Side-chain swaps in a minibinder against a gluconate 2-dehydrogenase subunit 3 family protein

The target is a gluconate 2-dehydrogenase subunit 3 family protein from Chloroflexota.

Target sequence: MPRFLSQSQHSLATAVLDRLIPRQSEMPGAGEVGTADYLDGIAAGSAQLARLFSGGLQDIEIAAARLGSEFEELNGDQQDDVLRGVEADSTQFFDLLVRHTYNGYYSNPKVVELLGLDPRPPQPRGNRVERGDLSSLQVVVERGQAYRDA

Starting minibinder: MTREELREFLLRKLAAFEAAIDRGDDETAEREAREIFEAWEEVLGIPLAEPEDIDDMVAYNKSQR

Modelled complex:
């Protein structure tokens, strides 16, 4: 069994991942589908990632404790505030966390199997396709990958 | 590409990836993984895996065997 994530760190990572890719309709959240196991596994094979994830998860714990609670017990708005603060202070950690979360999620057969089982859930506001089912991806990507100085 | 077309494509690539991992064919596993992410990048409109991420994914999947 990989030694990188303790049971409490795995629980923390699971909650964090559900904020990065939350459940939308039939598509599960990243924590819900077990993407923390993927992060644990790649960190076990990479000393660089192990250091970054260990330090970053600790930063998240510290930030949550400043609000008086464990991250998992905070409400969604508080969790997002914690993550935004850690992103600002630990940009390299957060960028790699997001990228590996996407890699683990979108390569997961469970996620791919759900993609076509049910048509898109009822379309909000008629037939327009909204970005809502991918909105968490878009926000994080714009901060981490899509921004280029003109 | 429709969601169903994407799903069918990705399931084929994932099966090929897993078979390559099972037989120790790292070159094929890397190619299949790259194609999986390229399909997602096209749909999502954002870059995903860097080349070194593919190596990490392959190593992870080998460790699960």
């Amino acid at each position: 069994m990989p030694r990188f994530l303790s049971q409490s760190q795995h629980s923390l990572a699971t909650a964090v991942l559900d904020r990065l890719i939350p459940r939308q309709s039939e598509m599960p959240g990243a924590g819900e589908v077990g993407t923390a196991d993927y992060l644990d596994g790649i960190a076990a094979g990479s000393a660089q990632l192990a250091r970054l994830f260990s330090g970053g998860l600790q930063d998240i714990e510290i930030a949550a404790a400043r609000l008086g609670s464990e991250f998992e017990e905070l409400n969604g708005d508080q969790q997002d505030d914690v993550l935004r603060g850690v992103e600002a202070d630990s940009t390299q950690f957060f960028d790699l966390l997001v990228r590996h979360t996407y890699n683990g999620y979108y390569s997961n057969p469970k996620v791919v199997e759900l993609l076509g089982l049910d048509p898109r859930p009822p379309q909000p506001r008629g037939n327009r396709v909204e970005r809502g089912d991918l909105s968490s991806l878009q926000v994080v990507v714009e901060r981490g990958q899509a921004y280029r100085d003109a | 590409m429709t969601r169903e077309e994407l799903r069918e494509f990705l399931l084929r690539k994932l099966a090929a990836f897993e078979a390559a991992i099972d037989r120790g064919d790292d070159e094929t596993a890397e190619r299949e993984a790259r194609e999986i992410f390229e399909a997602w990048e096209e749909v999502l409109g954002i870059p995903l895996a860097e080349p070194e991420d593919i190596d990490d994914m392959v190593a992870y999947n080998k460790s699960q065997r």

All structures, gains, losses and ties described here are computed rather than measured.

Design 1 puts threonine in place of Asp53, a residue in binder helix 3 that forms a salt bridge with target Arg99, touches His100 and hydrogen-bonds to Asn103. Once this swap is introduced, the predicted interaction weakens sharply. The binder cannot be placed reliably, perhaps because short, branched threonine engages these partners poorly.

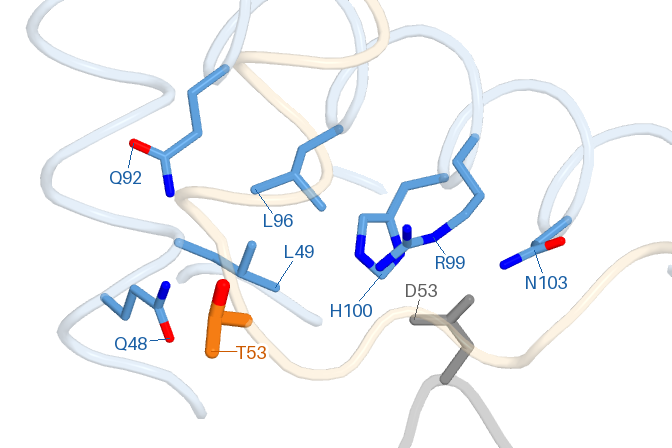
Threonine (orange) in place of Asp53 (gray), overlaid on the earlier pose, with target residues including Arg99, His100 and Asn103 in blue. The close-ups each come from a single predicted structure, whose polar contacts are dashed; only those that persist from model to model count as bonds in the text.

Design 2 has tyrosine in place of Glu52, which grazes target Arg99 from helix 3. Against the current lead, still the starting design, this variant loses heavily on predicted affinity. No dependable pose emerges, and the faint original contact does not explain why.

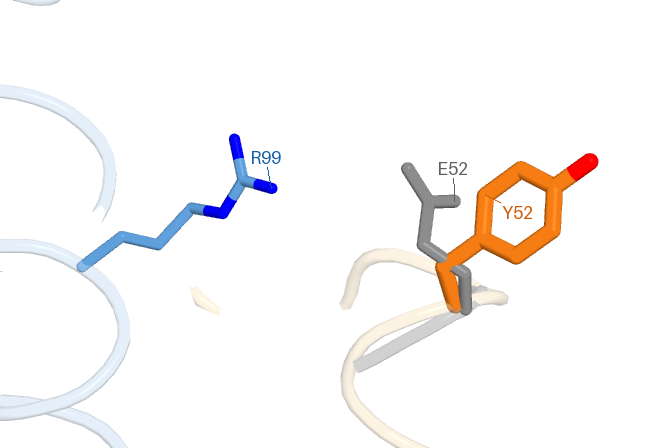
Tyrosine in place of Glu52, overlaid beside target Arg99.

Design 3 combines leucine in place of Glu50, a loop residue resting on target Arg99, with asparagine in place of Asp53, Arg99's salt-bridge partner. With both swaps, the binder is predicted to bind far less tightly. It docks differently, with Leu50 on target Tyr102 and Asn53 just reaching target Glu87. Removing two negative charges near Arg99 may be responsible.

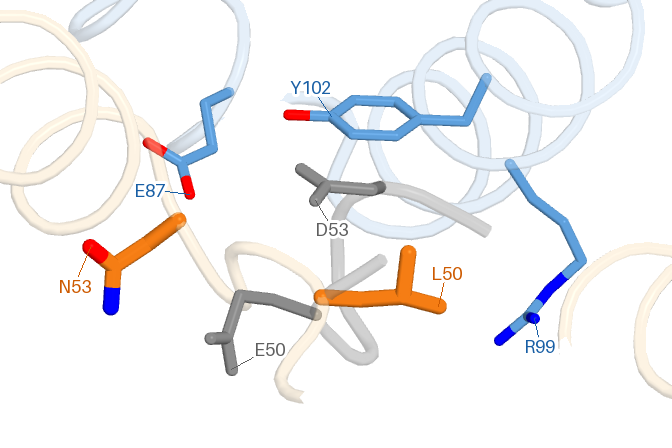
Leucine and asparagine in place of Glu50 and Asp53, overlaid with target Glu87, Arg99 and Tyr102.

Design 4 puts phenylalanine in place of Trp40, which reaches from helix 2 to target Tyr106 and Leu115 and hydrogen-bonds to the Tyr106 backbone. Once phenylalanine is introduced, the modelled interaction weakens greatly. The binder shifts, and Phe40 touches only Tyr106. The smaller ring lacks a hydrogen-bond donor and probably cannot span both target residues.

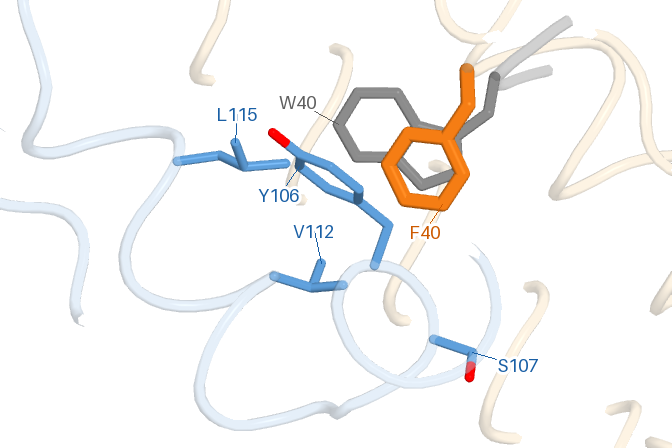
Phenylalanine in place of Trp40, with target Tyr106 and Leu115.

Design 5 has phenylalanine in place of Asp53, the partner of target Arg99, His100 and Asn103. This variant wins on predicted affinity and becomes the current lead. Phe53 lies against target Leu96, Arg99 and His100, and the backbone of binder Pro47 gains a hydrogen bond to Arg99. Broader packing seems to outweigh the lost polar contacts.

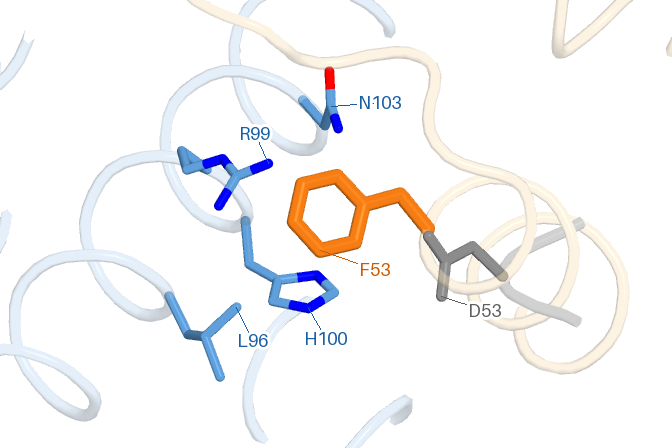
Phenylalanine in place of Asp53, with target Leu96, Arg99, His100 and Asn103.

Design 6 puts tyrosine in place of Arg3 in helix 1. The arginine hydrogen-bonds to the target backbone at Leu115, Asp118 and Arg120 and forms a salt bridge with Asp118. With this swap, predicted binding is much looser. The binder adopts another pose, with Tyr3 among target Asp80, Leu83, Glu87 and Phe94. Tyrosine probably cannot replace arginine's charge and multiple hydrogen-bond donors.

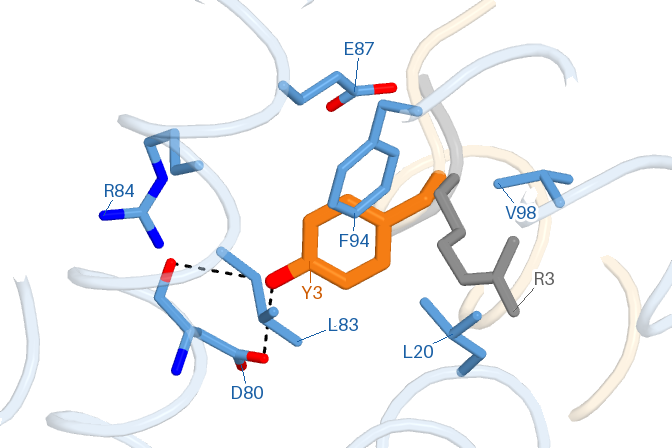
Tyrosine in place of Arg3, overlaid with target Asp80, Leu83, Glu87 and Phe94.

Design 7 has lysine in place of Leu14, which meets target Ser107, Pro109 and Val112 from helix 1, and leucine in place of Trp40, which spans target Tyr106 and Leu115. Once both are introduced, the computed interaction weakens sharply. In a shifted pose, Lys14 hydrogen-bonds to the Ser107 backbone and Leu40 retains only Tyr106. Both positions lose nonpolar packing, so either could be responsible.

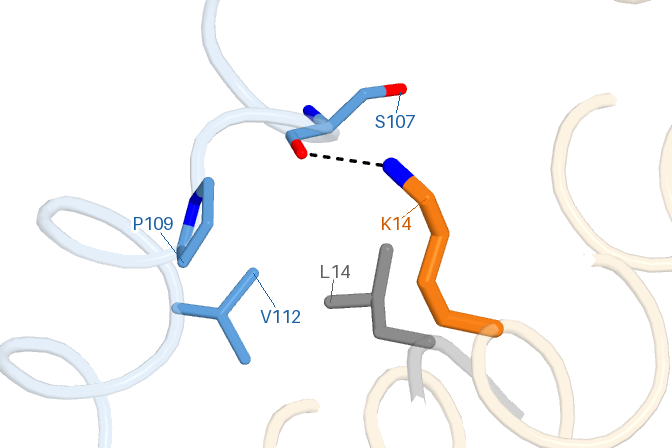
Lysine in place of Leu14, with target Ser107, Pro109 and Val112.

Design 8 puts leucine in place of both Ile36, which grazes target Ser107 from helix 2, and Glu50, now salt-bridged to target Arg99. Against the current lead, the variant loses on predicted affinity. Leu36 settles against Ser107 and Leu50 against Arg99, while binder Leu48 loses packing with target Arg99 and Asn103. The added nonpolar contact may not repay these losses and the missing charge pair.

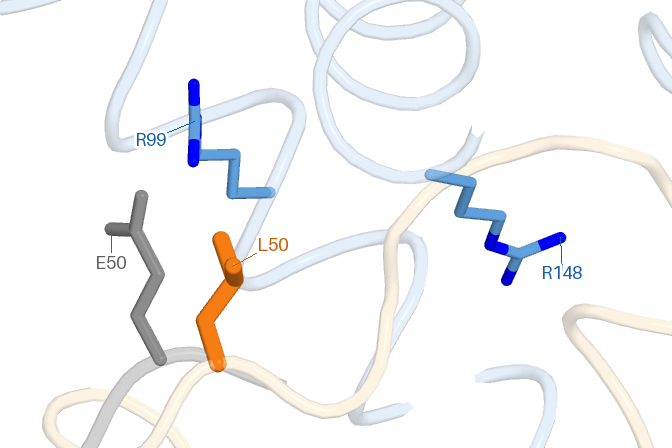
Leucine in place of Glu50, with target Arg99 and Arg148.

Design 9 has leucine in place of loop residue Pro47, whose backbone hydrogen-bonds to target Arg99, and glycine in place of Asp56, which touches target Ile42 and His100. With these swaps, the binder is expected to bind far less tightly. Its placement is uncertain. Losing proline could loosen the loop, and glycine could destabilize helix 3.

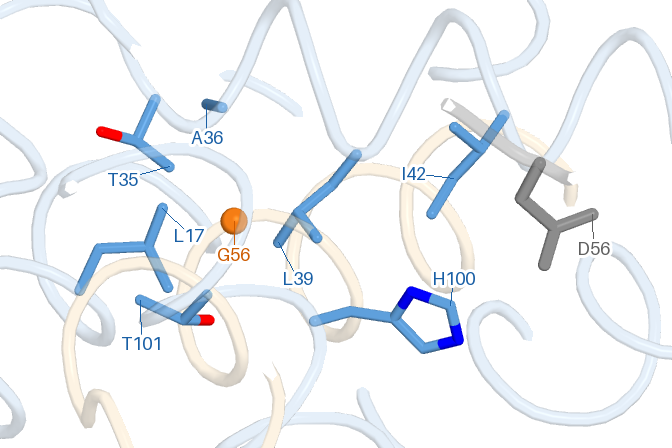
Glycine in place of Asp56, overlaid with target Ile42 and His100.

Design 10 changes helix 3, with glutamine in place of Phe53, which contacts target Leu96, Arg99 and His100, and tyrosine in place of Asn61, which has no lasting target contact. Once both are introduced, the predicted interaction strengthens, and this design becomes the current lead. Gln53 stays against Arg99 and His100 and hydrogen-bonds to target Asn103, while Tyr61 touches and hydrogen-bonds to target Ser107. Binder Phe37 also gains target Tyr106 and Ser107, although Trp40 loses its hydrogen bond and Arg3 its salt bridge. Fuller coverage of this target helix may explain the gain, but neither swap can be credited alone.

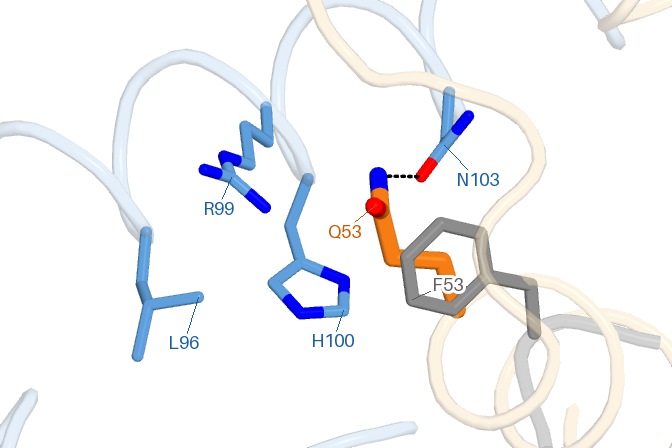
Glutamine in place of Phe53, with target Leu96, Arg99, His100 and Asn103.

Design 11 puts glutamine in place of Glu42, a helix 2 residue with no stable target partner. Against the current lead, it roughly ties on predicted affinity and is not kept. Gln42 also makes no lasting contact, suggesting that this charge matters little.

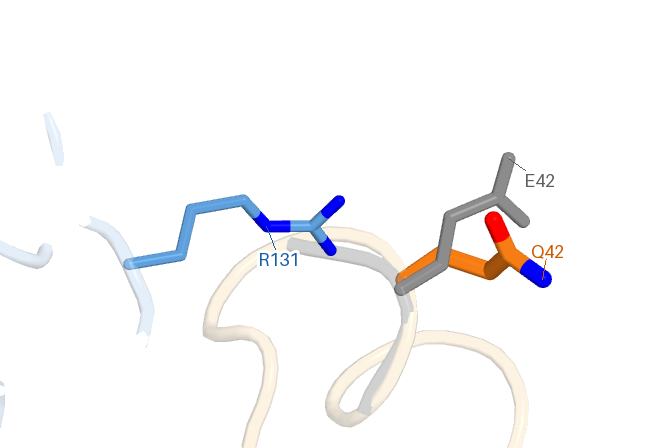
Glutamine in place of Glu42, with target Arg131.

Design 12 has valine in place of loop residue Leu48, which lies against target Arg99 and Tyr102 and hydrogen-bonds through its backbone to Asn103. With valine, modelled binding is much looser. The binder shifts, Val48 makes only a backbone hydrogen bond to Arg99, and binder Gln53 loses its bond to Asn103. Valine is probably too short to fill leucine's space.

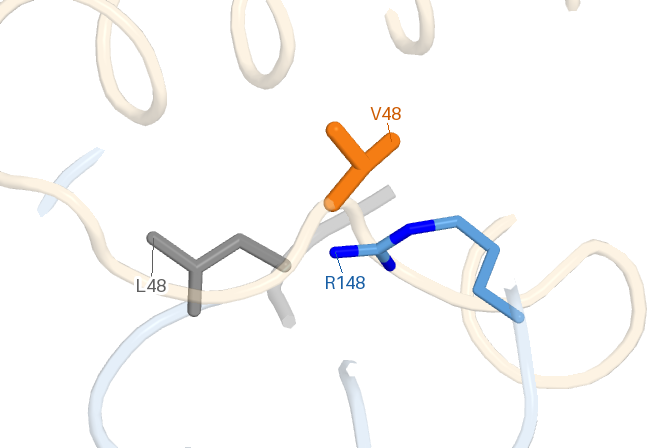
Valine in place of Leu48, overlaid with target Arg148.

Design 13 puts glutamate in place of Ile46, a loop residue resting on target Tyr102. Once glutamate is introduced, the predicted interaction weakens greatly. In a shifted pose, Glu46 only brushes target Arg125, and binder Leu44 also leaves Tyr102. A charged group likely suits this aromatic surface poorly.

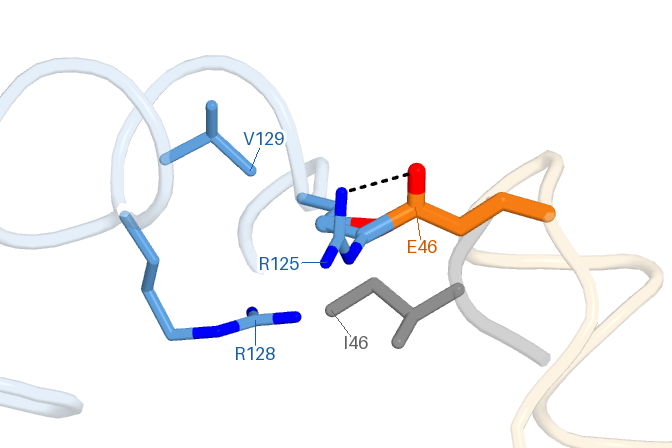
Glutamate in place of Ile46, overlaid with target Arg125, Arg128 and Val129.

Design 14 combines tyrosine in place of Arg3, which grips the target backbone at Leu115 and Asp118 through Arg120, with tryptophan in place of Leu14, which touches target Ser107, Pro109 and Val112. Against the current lead, it loses heavily on computed affinity. The binder shifts, Tyr3 moves to target Asp133, Leu134 and Leu137, and Trp14 keeps only Pro109. Tyr3 alone was harmful in design 6, so tryptophan's share is unclear.

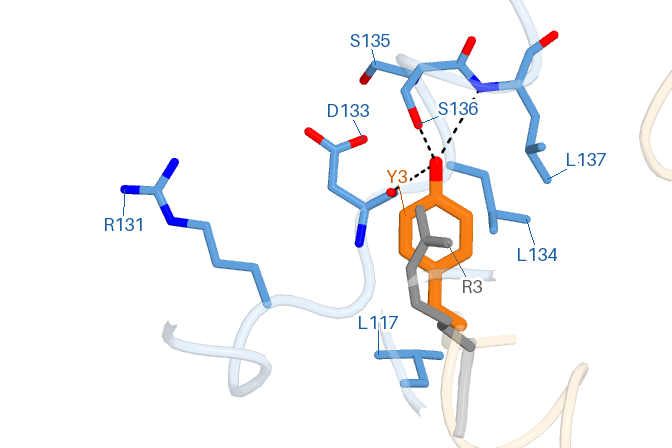
Tyrosine in place of Arg3, with target Asp133, Leu134 and Leu137.

Design 15 has asparagine in place of Leu44, which meets target Tyr102, Tyr106 and Pro124 from helix 2, and alanine in place of Gly45, a loop residue without steady contacts. With both, the binder is predicted to hold far less tightly. It shifts, and Asn44 retains only Tyr102. Lost nonpolar packing is a plausible cause, though Ala45, still without a partner, might also strain the turn.

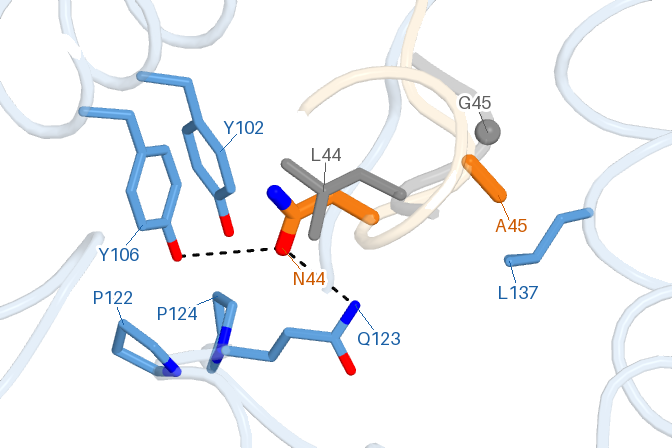
Asparagine and alanine in place of Leu44 and Gly45, with target Tyr102, Tyr106 and Pro124.

Design 16 puts alanine in place of Leu48, the partner of target Arg99, Tyr102 and Asn103, and valine in place of Ser63, which has no stable contact from helix 3. Once both are introduced, the modelled interaction weakens sharply. In the shifted complex, Ala48 scarcely reaches Arg99 and Val63 touches target Met1. As in design 12, shortening residue 48 is the likely cause.

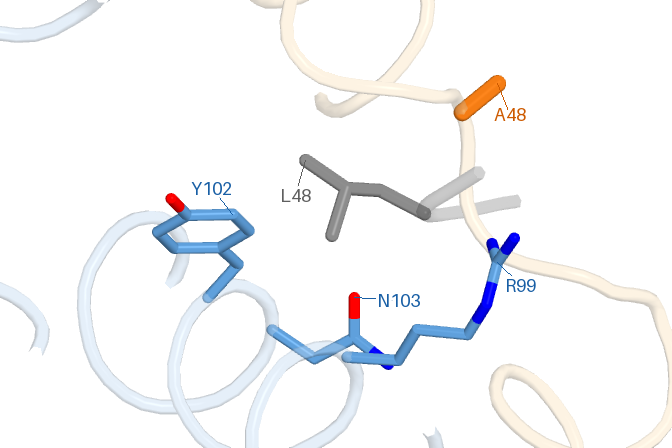
Alanine in place of Leu48, with target Arg99, Tyr102 and Asn103.

Design 17 has phenylalanine in place of Leu11, which touches target Val112 and Glu113 from helix 1, and histidine in place of Phe37, which covers target Asn103, Tyr106 and Ser107 from helix 2. Against the current lead, it loses by a wide margin on predicted affinity. The pose shifts, Phe11 only skims its partners, and His37 keeps just Asn103. Extra bulk at position 11 or polarity at 37 could spoil the fit.

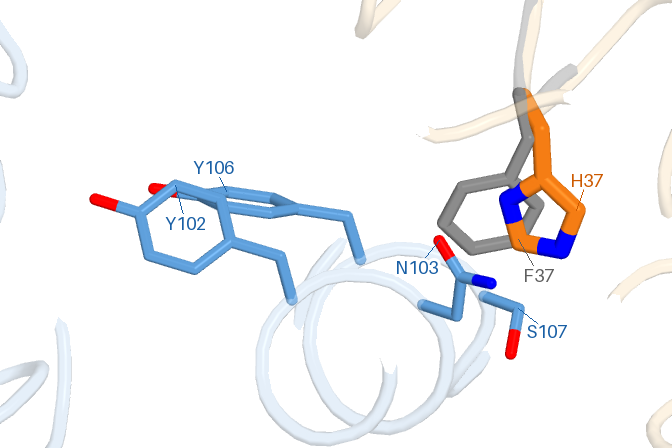
Histidine in place of Phe37, with target Asn103, Tyr106 and Ser107.

Design 18 puts isoleucine in place of Glu42, which lacks a steady target contact. With isoleucine, the binder is predicted to bind about as tightly, and the current lead stays. Ile42 meets target Ser136, Leu137 and Val140, and binder Met1, Leu6 and Phe9 gain contacts nearby. Why this extra packing brings no clear benefit is not evident.

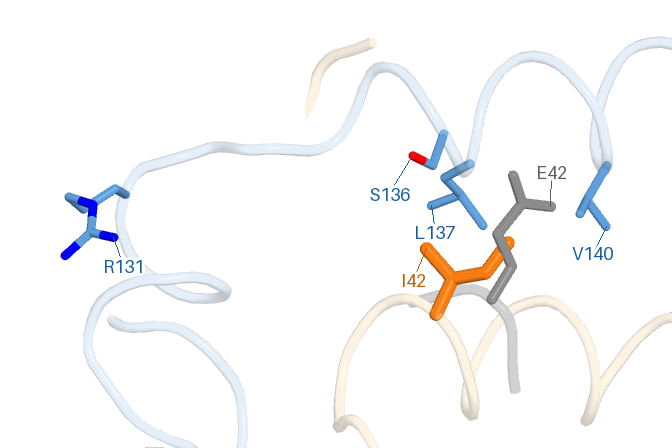
Isoleucine in place of Glu42, with target Ser136, Leu137 and Val140.

The best overall is design 10, with glutamine in place of Asp53 and tyrosine in place of Asn61. It is predicted to bind far better than the starting design, through a confidently modelled interface.

Final sequence: MTREELREFLLRKLAAFEAAIDRGDDETAEREAREIFEAWEEVLGIPLAEPEQIDDMVAYYKSQR

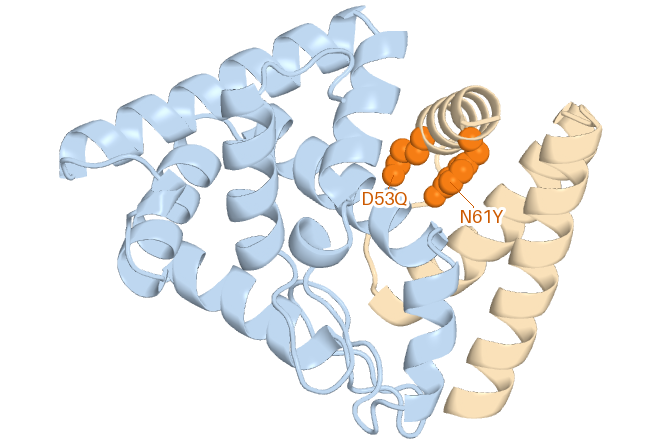
The final complex, with the target pale blue, the binder pale orange, and binder Gln53 and Tyr61 as orange spheres.

The predictions favor a binder that covers the target helix from Arg99 to Ser107 with well-fitted nonpolar side chains. Binder Leu44, Ile46 and Leu48 gather around target Tyr102, while binder Phe37 and Trp40 bring large rings to target Tyr106. Trp40's reach may matter more than its hydrogen bond, which the final design lacks. In helix 1, the predictions favor leucines at positions 11 and 14 against target Val112, and arginine at position 3 to hydrogen-bond to the target backbone between Leu115 and Arg120.

Binder position 53 appears to need good contact with target Arg99 and His100 more than a negative charge. Phenylalanine serves, and glutamine paired with Tyr61 on target Ser107 does better. Position 42 tolerates both swaps tried. The predictions disfavor tyrosine at 3 or 52, threonine at 53, smaller side chains at 40 or 48, and a negative charge at 46. Swaps at 11, 14, 37, 44 and 50 also accompany losses, but only in paired designs, so their individual costs remain uncertain.